Client: Which surface of the target does this nanobody cover?

Consultant: A largely helical face of an HPt domain-containing protein from Rhodobacterales, mixing acidic and hydrophobic side chains. The structures and binding changes we discuss are computational predictions, not observations.

Client: The target sequence is: MNWARVQDLRREVGEDAFSEVVALFLEETESVAQTLRAPSPATPLTPGDLEDLMHFLKGAALNLGFDELARLCQTAEVDARTGTSAEIDITPILNAYDQSKSDLLAGLPRLGAVA

The starting nanobody is: QVQLVESGGGMVQPGGSLRLSCAASGFALYDYYNSWVRRAPGKGPEWVSTIFSKSSATSYADSVKGRFTISRDNAKNTLYLQMNSLKPEDTALYYCATRDYDDGGMFIHWGQGTQVTVSS

Predicted complex (target, then binder):
Amino acid sequence: MNWARVQDLRREVGEDAFSEVVALFLEETESVAQTLRAPSPATPLTPGDLEDLMHFLKGAALNLGFDELARLCQTAEVDARTGTSAEIDITPILNAYDQSKSDLLAGLPRLGAVA
Amino acid sequence: QVQLVESGGGMVQPGGSLRLSCAASGFALYDYYNSWVRRAPGKGPEWVSTIFSKSSATSYADSVKGRFTISRDNAKNTLYLQMNSLKPEDTALYYCATRDYDDGGMFIHWGQGTQVTVSS
């Protein structure tokens, strides 16, 4: 977790909006994670879809301080763009997301108490 | 001049349908991630749906999955939200918003919102 980034986000959006902004990021990021976890058989993810979803998840991860997730998404985005998407292992990405989300939610109450 | 204008809101009974539109001017929606965000009375913003910039990929909040459909017409530079099986919980001011493709984070263009009211 990049807690310095989380503090910067709090400063950028303001104390009153911070929890709402974090919740908004997590809602959208969770939806992307679930799409990756259980893609629809009727609309399978193409290499272009994977590139776009990885790029999005990387950007959201960087804003939330999920640096490990962002690094994994960067690699997956490049692999999808270069045509190696059949070799993309989603499991490490989902694990990093789950761990980062857990760490964020556990740490947020302590961050507000210190401030 | 950059502008997003939402329309298509109104009052509808539970189980009804509405189609929201968001017309963009001054920039191309295709160059951004496009989202619907809603704000219910007395509550903070809730993300509803996103259509991704360069692909056909879409995402939805769990509360609207299977009922709402996001789409974009690049020729008309217009974002849509088809809302079916509406519930009282869907009552909110609905905004269209765009986010920078390159940083994935901050909503940088917002409309004024269109009111959706679902009541018996």

Numbering is sequential along each chain, with no antibody scheme. Each design mutates the binder's best version so far, the baseline.

Take glutamine in place of Met106, a CDR3 residue that grazes target Val13. Does that count as a gain in binding?

Consultant: No, predicted binding is unchanged. Glutamine only brushes target Arg5 and Asn63, apparently trading one marginal contact for others.

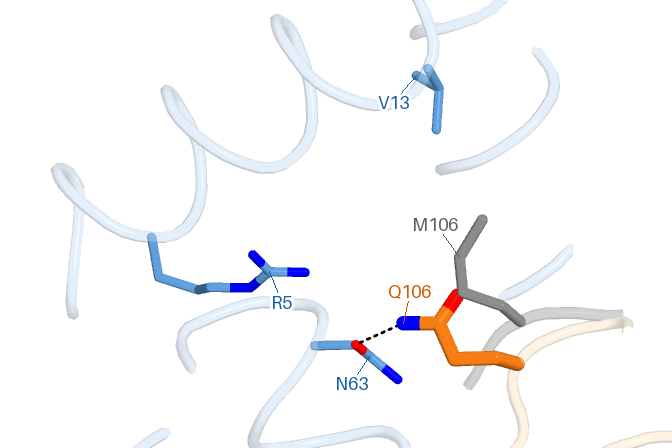
Glutamine in place of Met106 near target Arg5, Val13 and Asn63, with the old side chain gray, the new orange and target residues blue. Here and below, any dashes link polar atoms that lie close in one sampled model; the text follows the consensus of the predictions, so the two can differ.

Client: In CDR3, Tyr101 rests against target His55 and makes a backbone hydrogen bond to it. Would histidine in its place raise or lower binding?

Consultant: Neither, by prediction. Histidine keeps both interactions, so the smaller ring seems sufficient. The baseline stands.

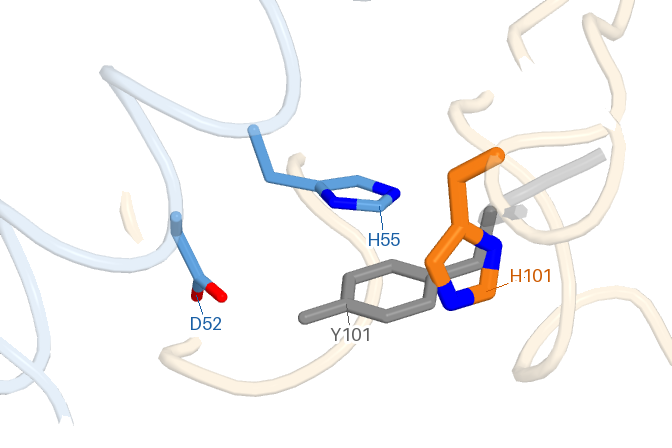
Histidine in place of Tyr101, with target Asp52 and His55.

Client: What would you expect from tyrosine in place of Ala57, in CDR2? The alanine hardly reaches target Asp49 and Leu53.

Consultant: Expect stronger binding. Tyrosine lies against target Thr35, Leu45 and Leu53 and hydrogen-bonds to that threonine, probably filling space alanine leaves empty. This becomes the baseline.

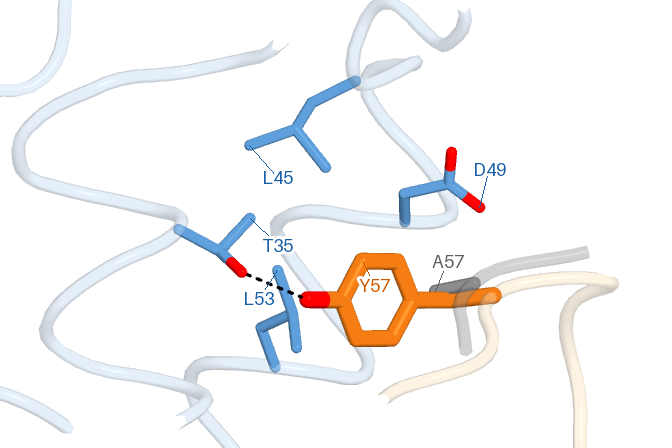
Tyrosine in place of Ala57, with target Thr35, Leu45, Asp49 and Leu53.

Client: Good or bad for binding: isoleucine in place of Tyr101, the ring on target His55?

Consultant: Neither, as modelled, so it is not kept. The backbone bond to target His55 survives, while the packing goes, as does binder Lys54's backbone bond to target Asp52. The ring looks dispensable.

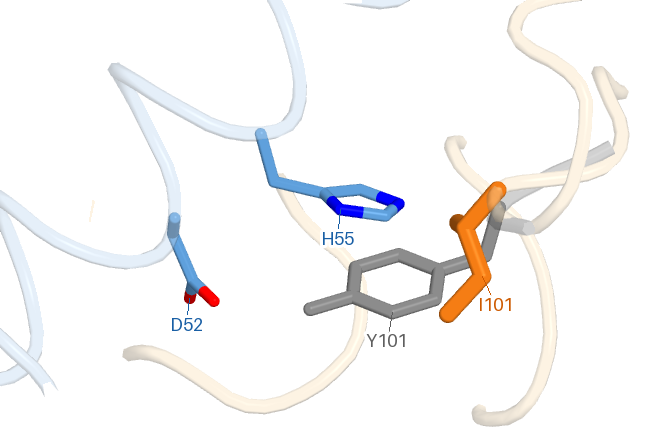
Isoleucine in place of Tyr101, with target Asp52 and His55.

Client: I wonder whether proline in place of Tyr57, which covers target Thr35, Leu45 and Leu53, makes a weaker binder.

Consultant: Yes, it is predicted to be weaker. Proline meets target Asp49 and Leu53 but loses Thr35 and Leu45, probably for lack of reach.

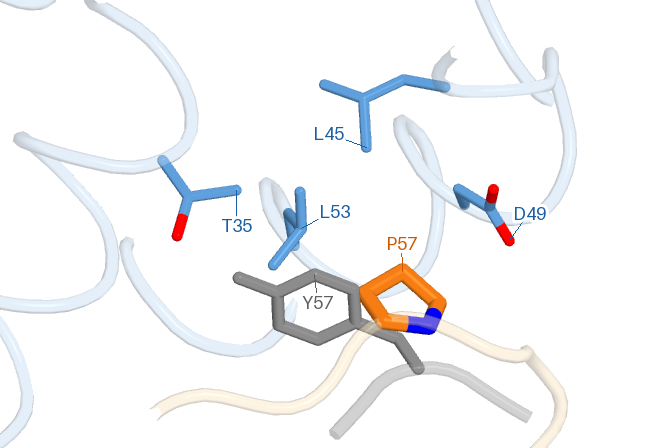
Proline in place of Tyr57, with target Thr35, Leu45, Asp49 and Leu53.

Client: In CDR2, Lys54 bonds through its backbone to target Asp52. Is tyrosine in its place a gain?

Consultant: No, the computed effect is neutral, and lysine stays. Tyrosine makes the same bond, suggesting the side chain matters little here.

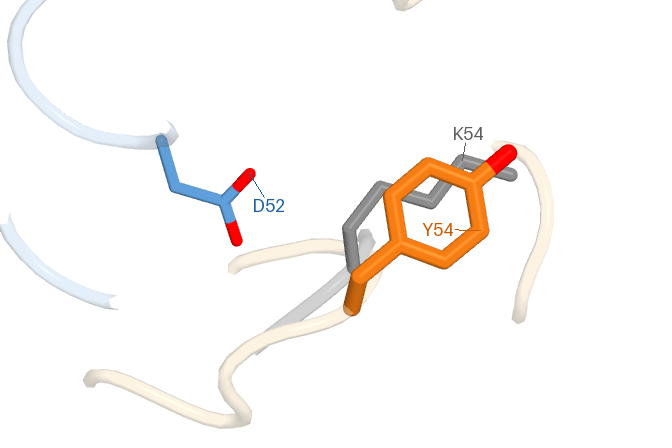
Tyrosine in place of Lys54, with target Asp52.

Client: Thr50 in CDR2 touches and hydrogen-bonds to target Glu28. Would arginine in its place raise or lower binding?

Consultant: Lower it, the prediction says. Rather than pairing with the glutamate, arginine bonds to target Ser31 and leans on Phe56. Binder Pro45, Lys54 and Ser55 each lose a contact too. Despite its attractive charge, arginine is probably too long.

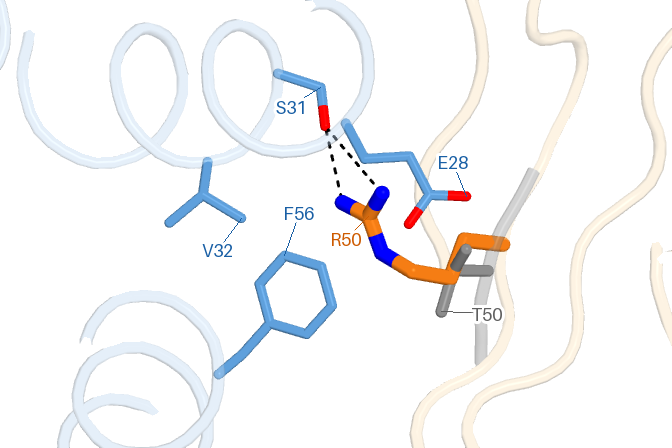
Arginine in place of Thr50, with target Glu28, Ser31, Val32 and Phe56.

Client: What would you expect from phenylalanine in place of Tyr57 plus methionine in place of Tyr101? The old residues touch and bond to target Thr35 and His55, respectively.

Consultant: Expect roughly unchanged binding, and the same baseline. Phenylalanine keeps the packing without the hydrogen bond, methionine keeps only the backbone bond, and binder Ser55 eases off target Asp52. At position 57, the ring seems to matter more than the hydroxyl.

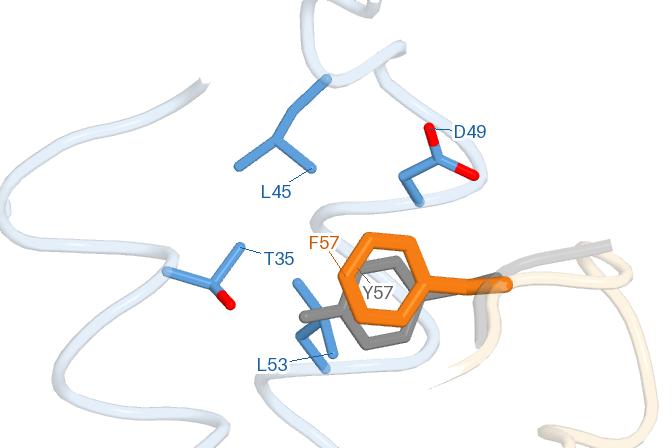
Phenylalanine in place of Tyr57, with target Thr35, Leu45, Asp49 and Leu53.

Client: Good or bad: lysine in place of Tyr57, on that patch of target Thr35, Leu45 and Leu53?

Consultant: Bad for predicted binding. Lysine settles against target Asp49 alone, which apparently cannot replace an aromatic ring covering the leucines.

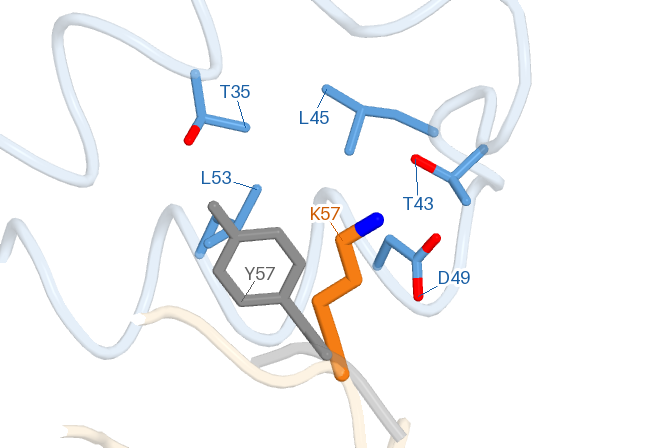
Lysine in place of Tyr57, with target Thr35, Thr43, Leu45, Asp49 and Leu53.

Client: Phe52 in CDR2 sits against target Asp52, Leu53 and Phe56. Might tyrosine in its place weaken the binder?

Consultant: It is predicted to be stronger, in fact, and becomes the baseline. The ring keeps target Leu53 and Phe56, and the hydroxyl bonds to target Glu28. That bond probably outweighs the packing that this residue and binder Ser55 lose on target Asp52.

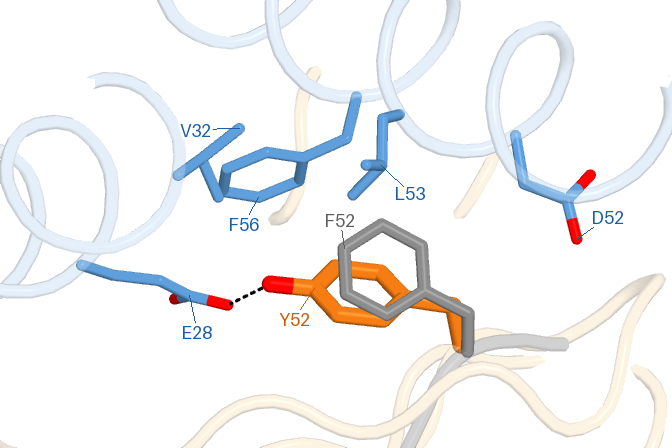
Tyrosine in place of Phe52, with target Glu28, Val32, Asp52, Leu53 and Phe56.

Client: Is glycine in place of Ser56, with valine in place of Tyr101, a gain? The CDR2 serine has no lasting contact, and the tyrosine lies on target His55.

Consultant: Yes, a predicted gain, and both mutations join the baseline. Glycine brushes target Asp52, valine keeps the backbone bond to target His55, and binder Ser55 regains its packing. Glycine may help the loop settle, but neither mutation can be credited alone.

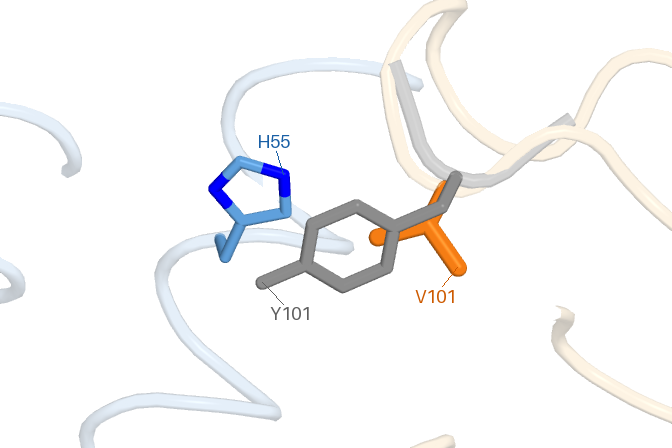
Valine in place of Tyr101, with target His55.

Client: Would phenylalanine back in place of Tyr52, now bonded to target Glu28, raise or lower binding?

Consultant: Lower it, as modelled. The ring still covers target Leu53 and Phe56 and regains Asp52, but the hydrogen bond disappears, again pointing to the hydroxyl's value.

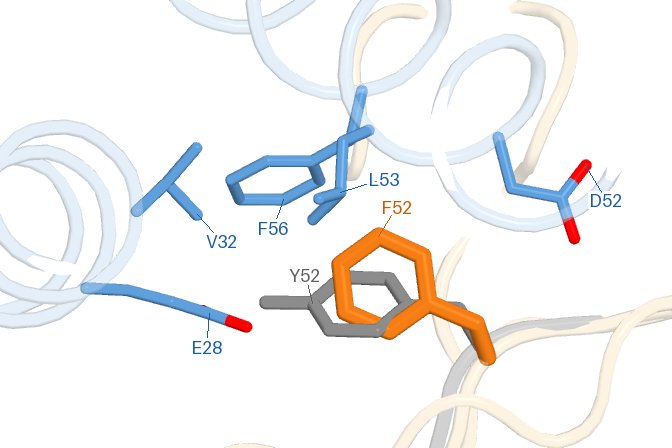
Phenylalanine in place of Tyr52, with target Glu28, Val32, Asp52, Leu53 and Phe56.

Client: What about glycine in place of Ser53 in CDR2, with serine in place of Gly105 in CDR3? The originals just skim target Asp52 and Phe25, respectively.

Consultant: Expect much weaker binding. The new residues skim target Asp52 and Asn63. Binder Tyr52 gains packing, but Val37 and Ser55 lose some, and binder Asp103 loses its backbone bond to target Asn63. Altered loop shapes may be responsible, through either mutation or both.

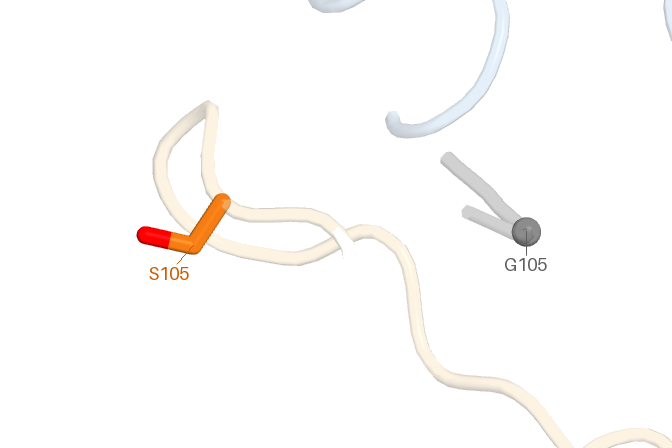
Serine in place of Gly105, with the old binder overlaid on the new pose and no target residue near enough to draw.

Client: Good or bad: lysine in place of Arg99, the CDR3 residue salt-bridged to target Glu28?

Consultant: Bad, by prediction, although the bridge persists. Binder Val37 loses target Leu24, while binder Tyr52 picks up target Asp52. These contacts do not clearly explain the drop; arginine's broader charged group may simply fit better.

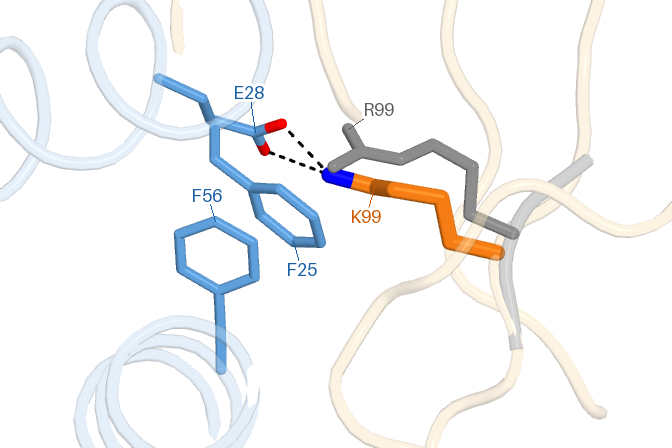
Lysine in place of Arg99, with target Phe25, Glu28 and Phe56.

Client: I wonder whether asparagine in place of Tyr52, which engages target Glu28, Leu53 and Phe56, weakens the binder.

Consultant: Yes, predicted binding is far weaker. The binder cannot be placed reliably, so its new contacts are unknown. Losing both ring and hydroxyl is a plausible cause.

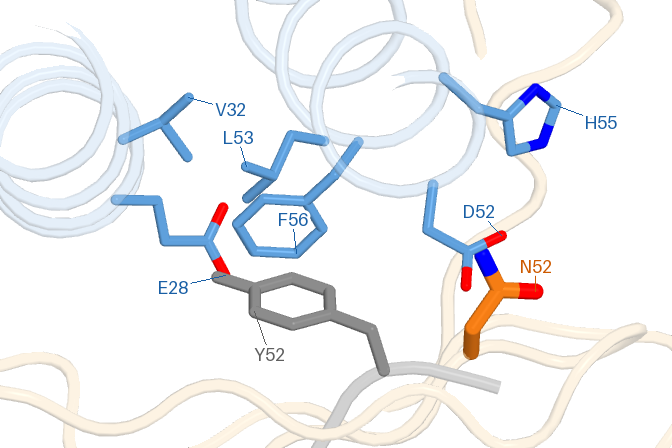
Asparagine in place of Tyr52, with target Glu28, Val32, Asp52, Leu53, His55 and Phe56.

Client: Gly104 in CDR3 lightly touches target Phe25, Phe56, Gly59, Ala60 and Asn63. Is phenylalanine in its place a gain?

Consultant: No, a large predicted loss. Phenylalanine reaches target Leu62 and makes a backbone bond to Asn63, while binder Asp103 loses its own. The ring probably cannot fit where glycine nestles.

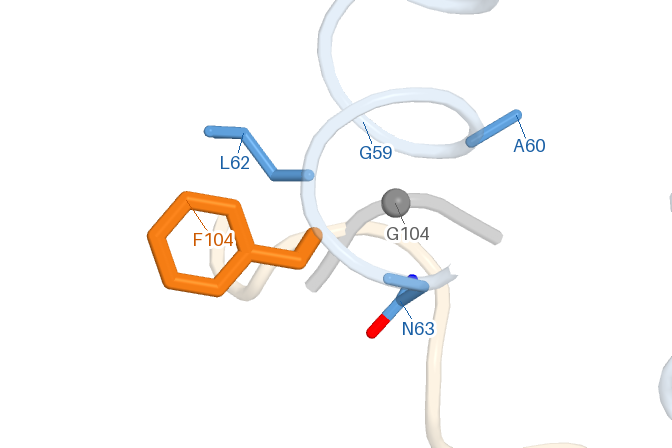
Phenylalanine in place of Gly104, with target Gly59, Ala60, Leu62 and Asn63.

Client: Would aspartate in place of Gly104, beside those same target residues, raise or lower binding?

Consultant: Lower it sharply, as computed. Aspartate finds no stable contact, and binder Asp103 again loses its bond. With two such different side chains faring badly, glycine's smallness or backbone freedom seems important.

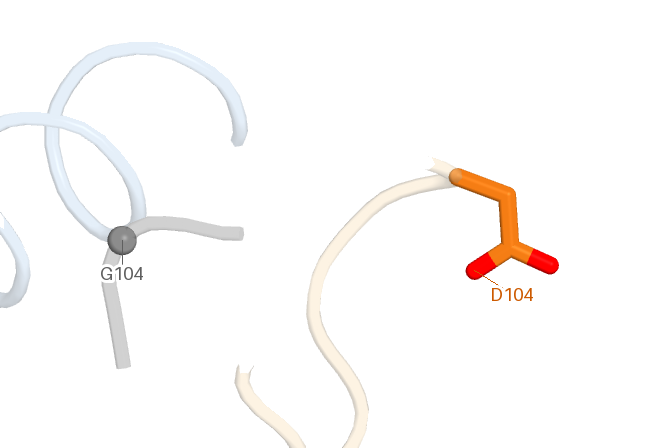
Aspartate in place of Gly104, with the old binder overlaid on the new pose and no target residue near enough to draw.

Client: What would you expect from aspartate in place of Tyr52, the ring linking target Glu28, Leu53 and Phe56?

Consultant: Expect weaker binding. The binder shifts, and aspartate bonds to target His55 and the backbone of Phe56. Binder Tyr33 gains bonds to the target's backbone, but binder Ser55 loses its bonds to target Asp52, and binder Tyr57 leaves target Leu45. A short acid probably suits this acidic, hydrophobic site poorly.

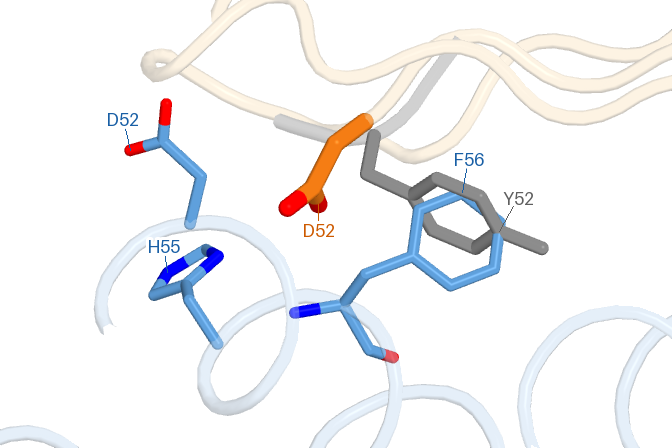
Aspartate in place of Tyr52, with the old binder overlaid on the new pose beside target Asp52, His55 and Phe56.

Client: Which design ranks best overall?

Consultant: The one with tyrosine in place of both Phe52 and Ala57, glycine in place of Ser56 and valine in place of Tyr101. It is predicted to bind far better than the start, with a confidently modelled interface.

Its sequence is: QVQLVESGGGMVQPGGSLRLSCAASGFALYDYYNSWVRRAPGKGPEWVSTIYSKSGYTSYADSVKGRFTISRDNAKNTLYLQMNSLKPEDTALYYCATRDVDDGGMFIHWGQGTQVTVSS

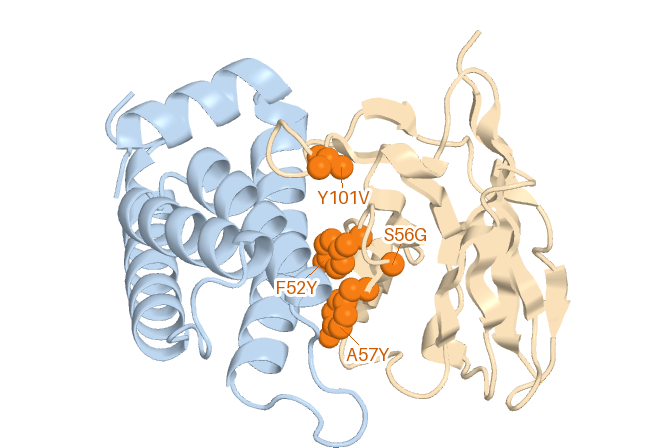
The final complex, with the target pale blue, the binder pale orange and side chains that differ from the start as orange spheres.

Client: So what does this target want from a binder?

Consultant: The predictions favor surrounding target Glu28 with binder Thr50, Tyr52 and Arg99, while that tyrosine's ring covers target Leu53 and Phe56. They also favor an aromatic ring at binder position 57, against target Leu45 and Leu53.

Around that core, binder Ser55 bonds to target Asp52, and binder Val37, Pro45 and Phe107 cover target Leu24. In the framework, Trp47 lies along target Glu27, Glu28 and Ser31, and Arg39 pairs with target Glu20. Binder positions 54 and 101 bond through the backbone and appear tolerant, though Gly56 and Val101 are favored only as a pair.

In the binder, the predictions argue for keeping Gly104 and against changing Ser53 and Gly105 together. They also disfavor arginine at 50, lysine at 99, and giving up the ring at 52 or 57.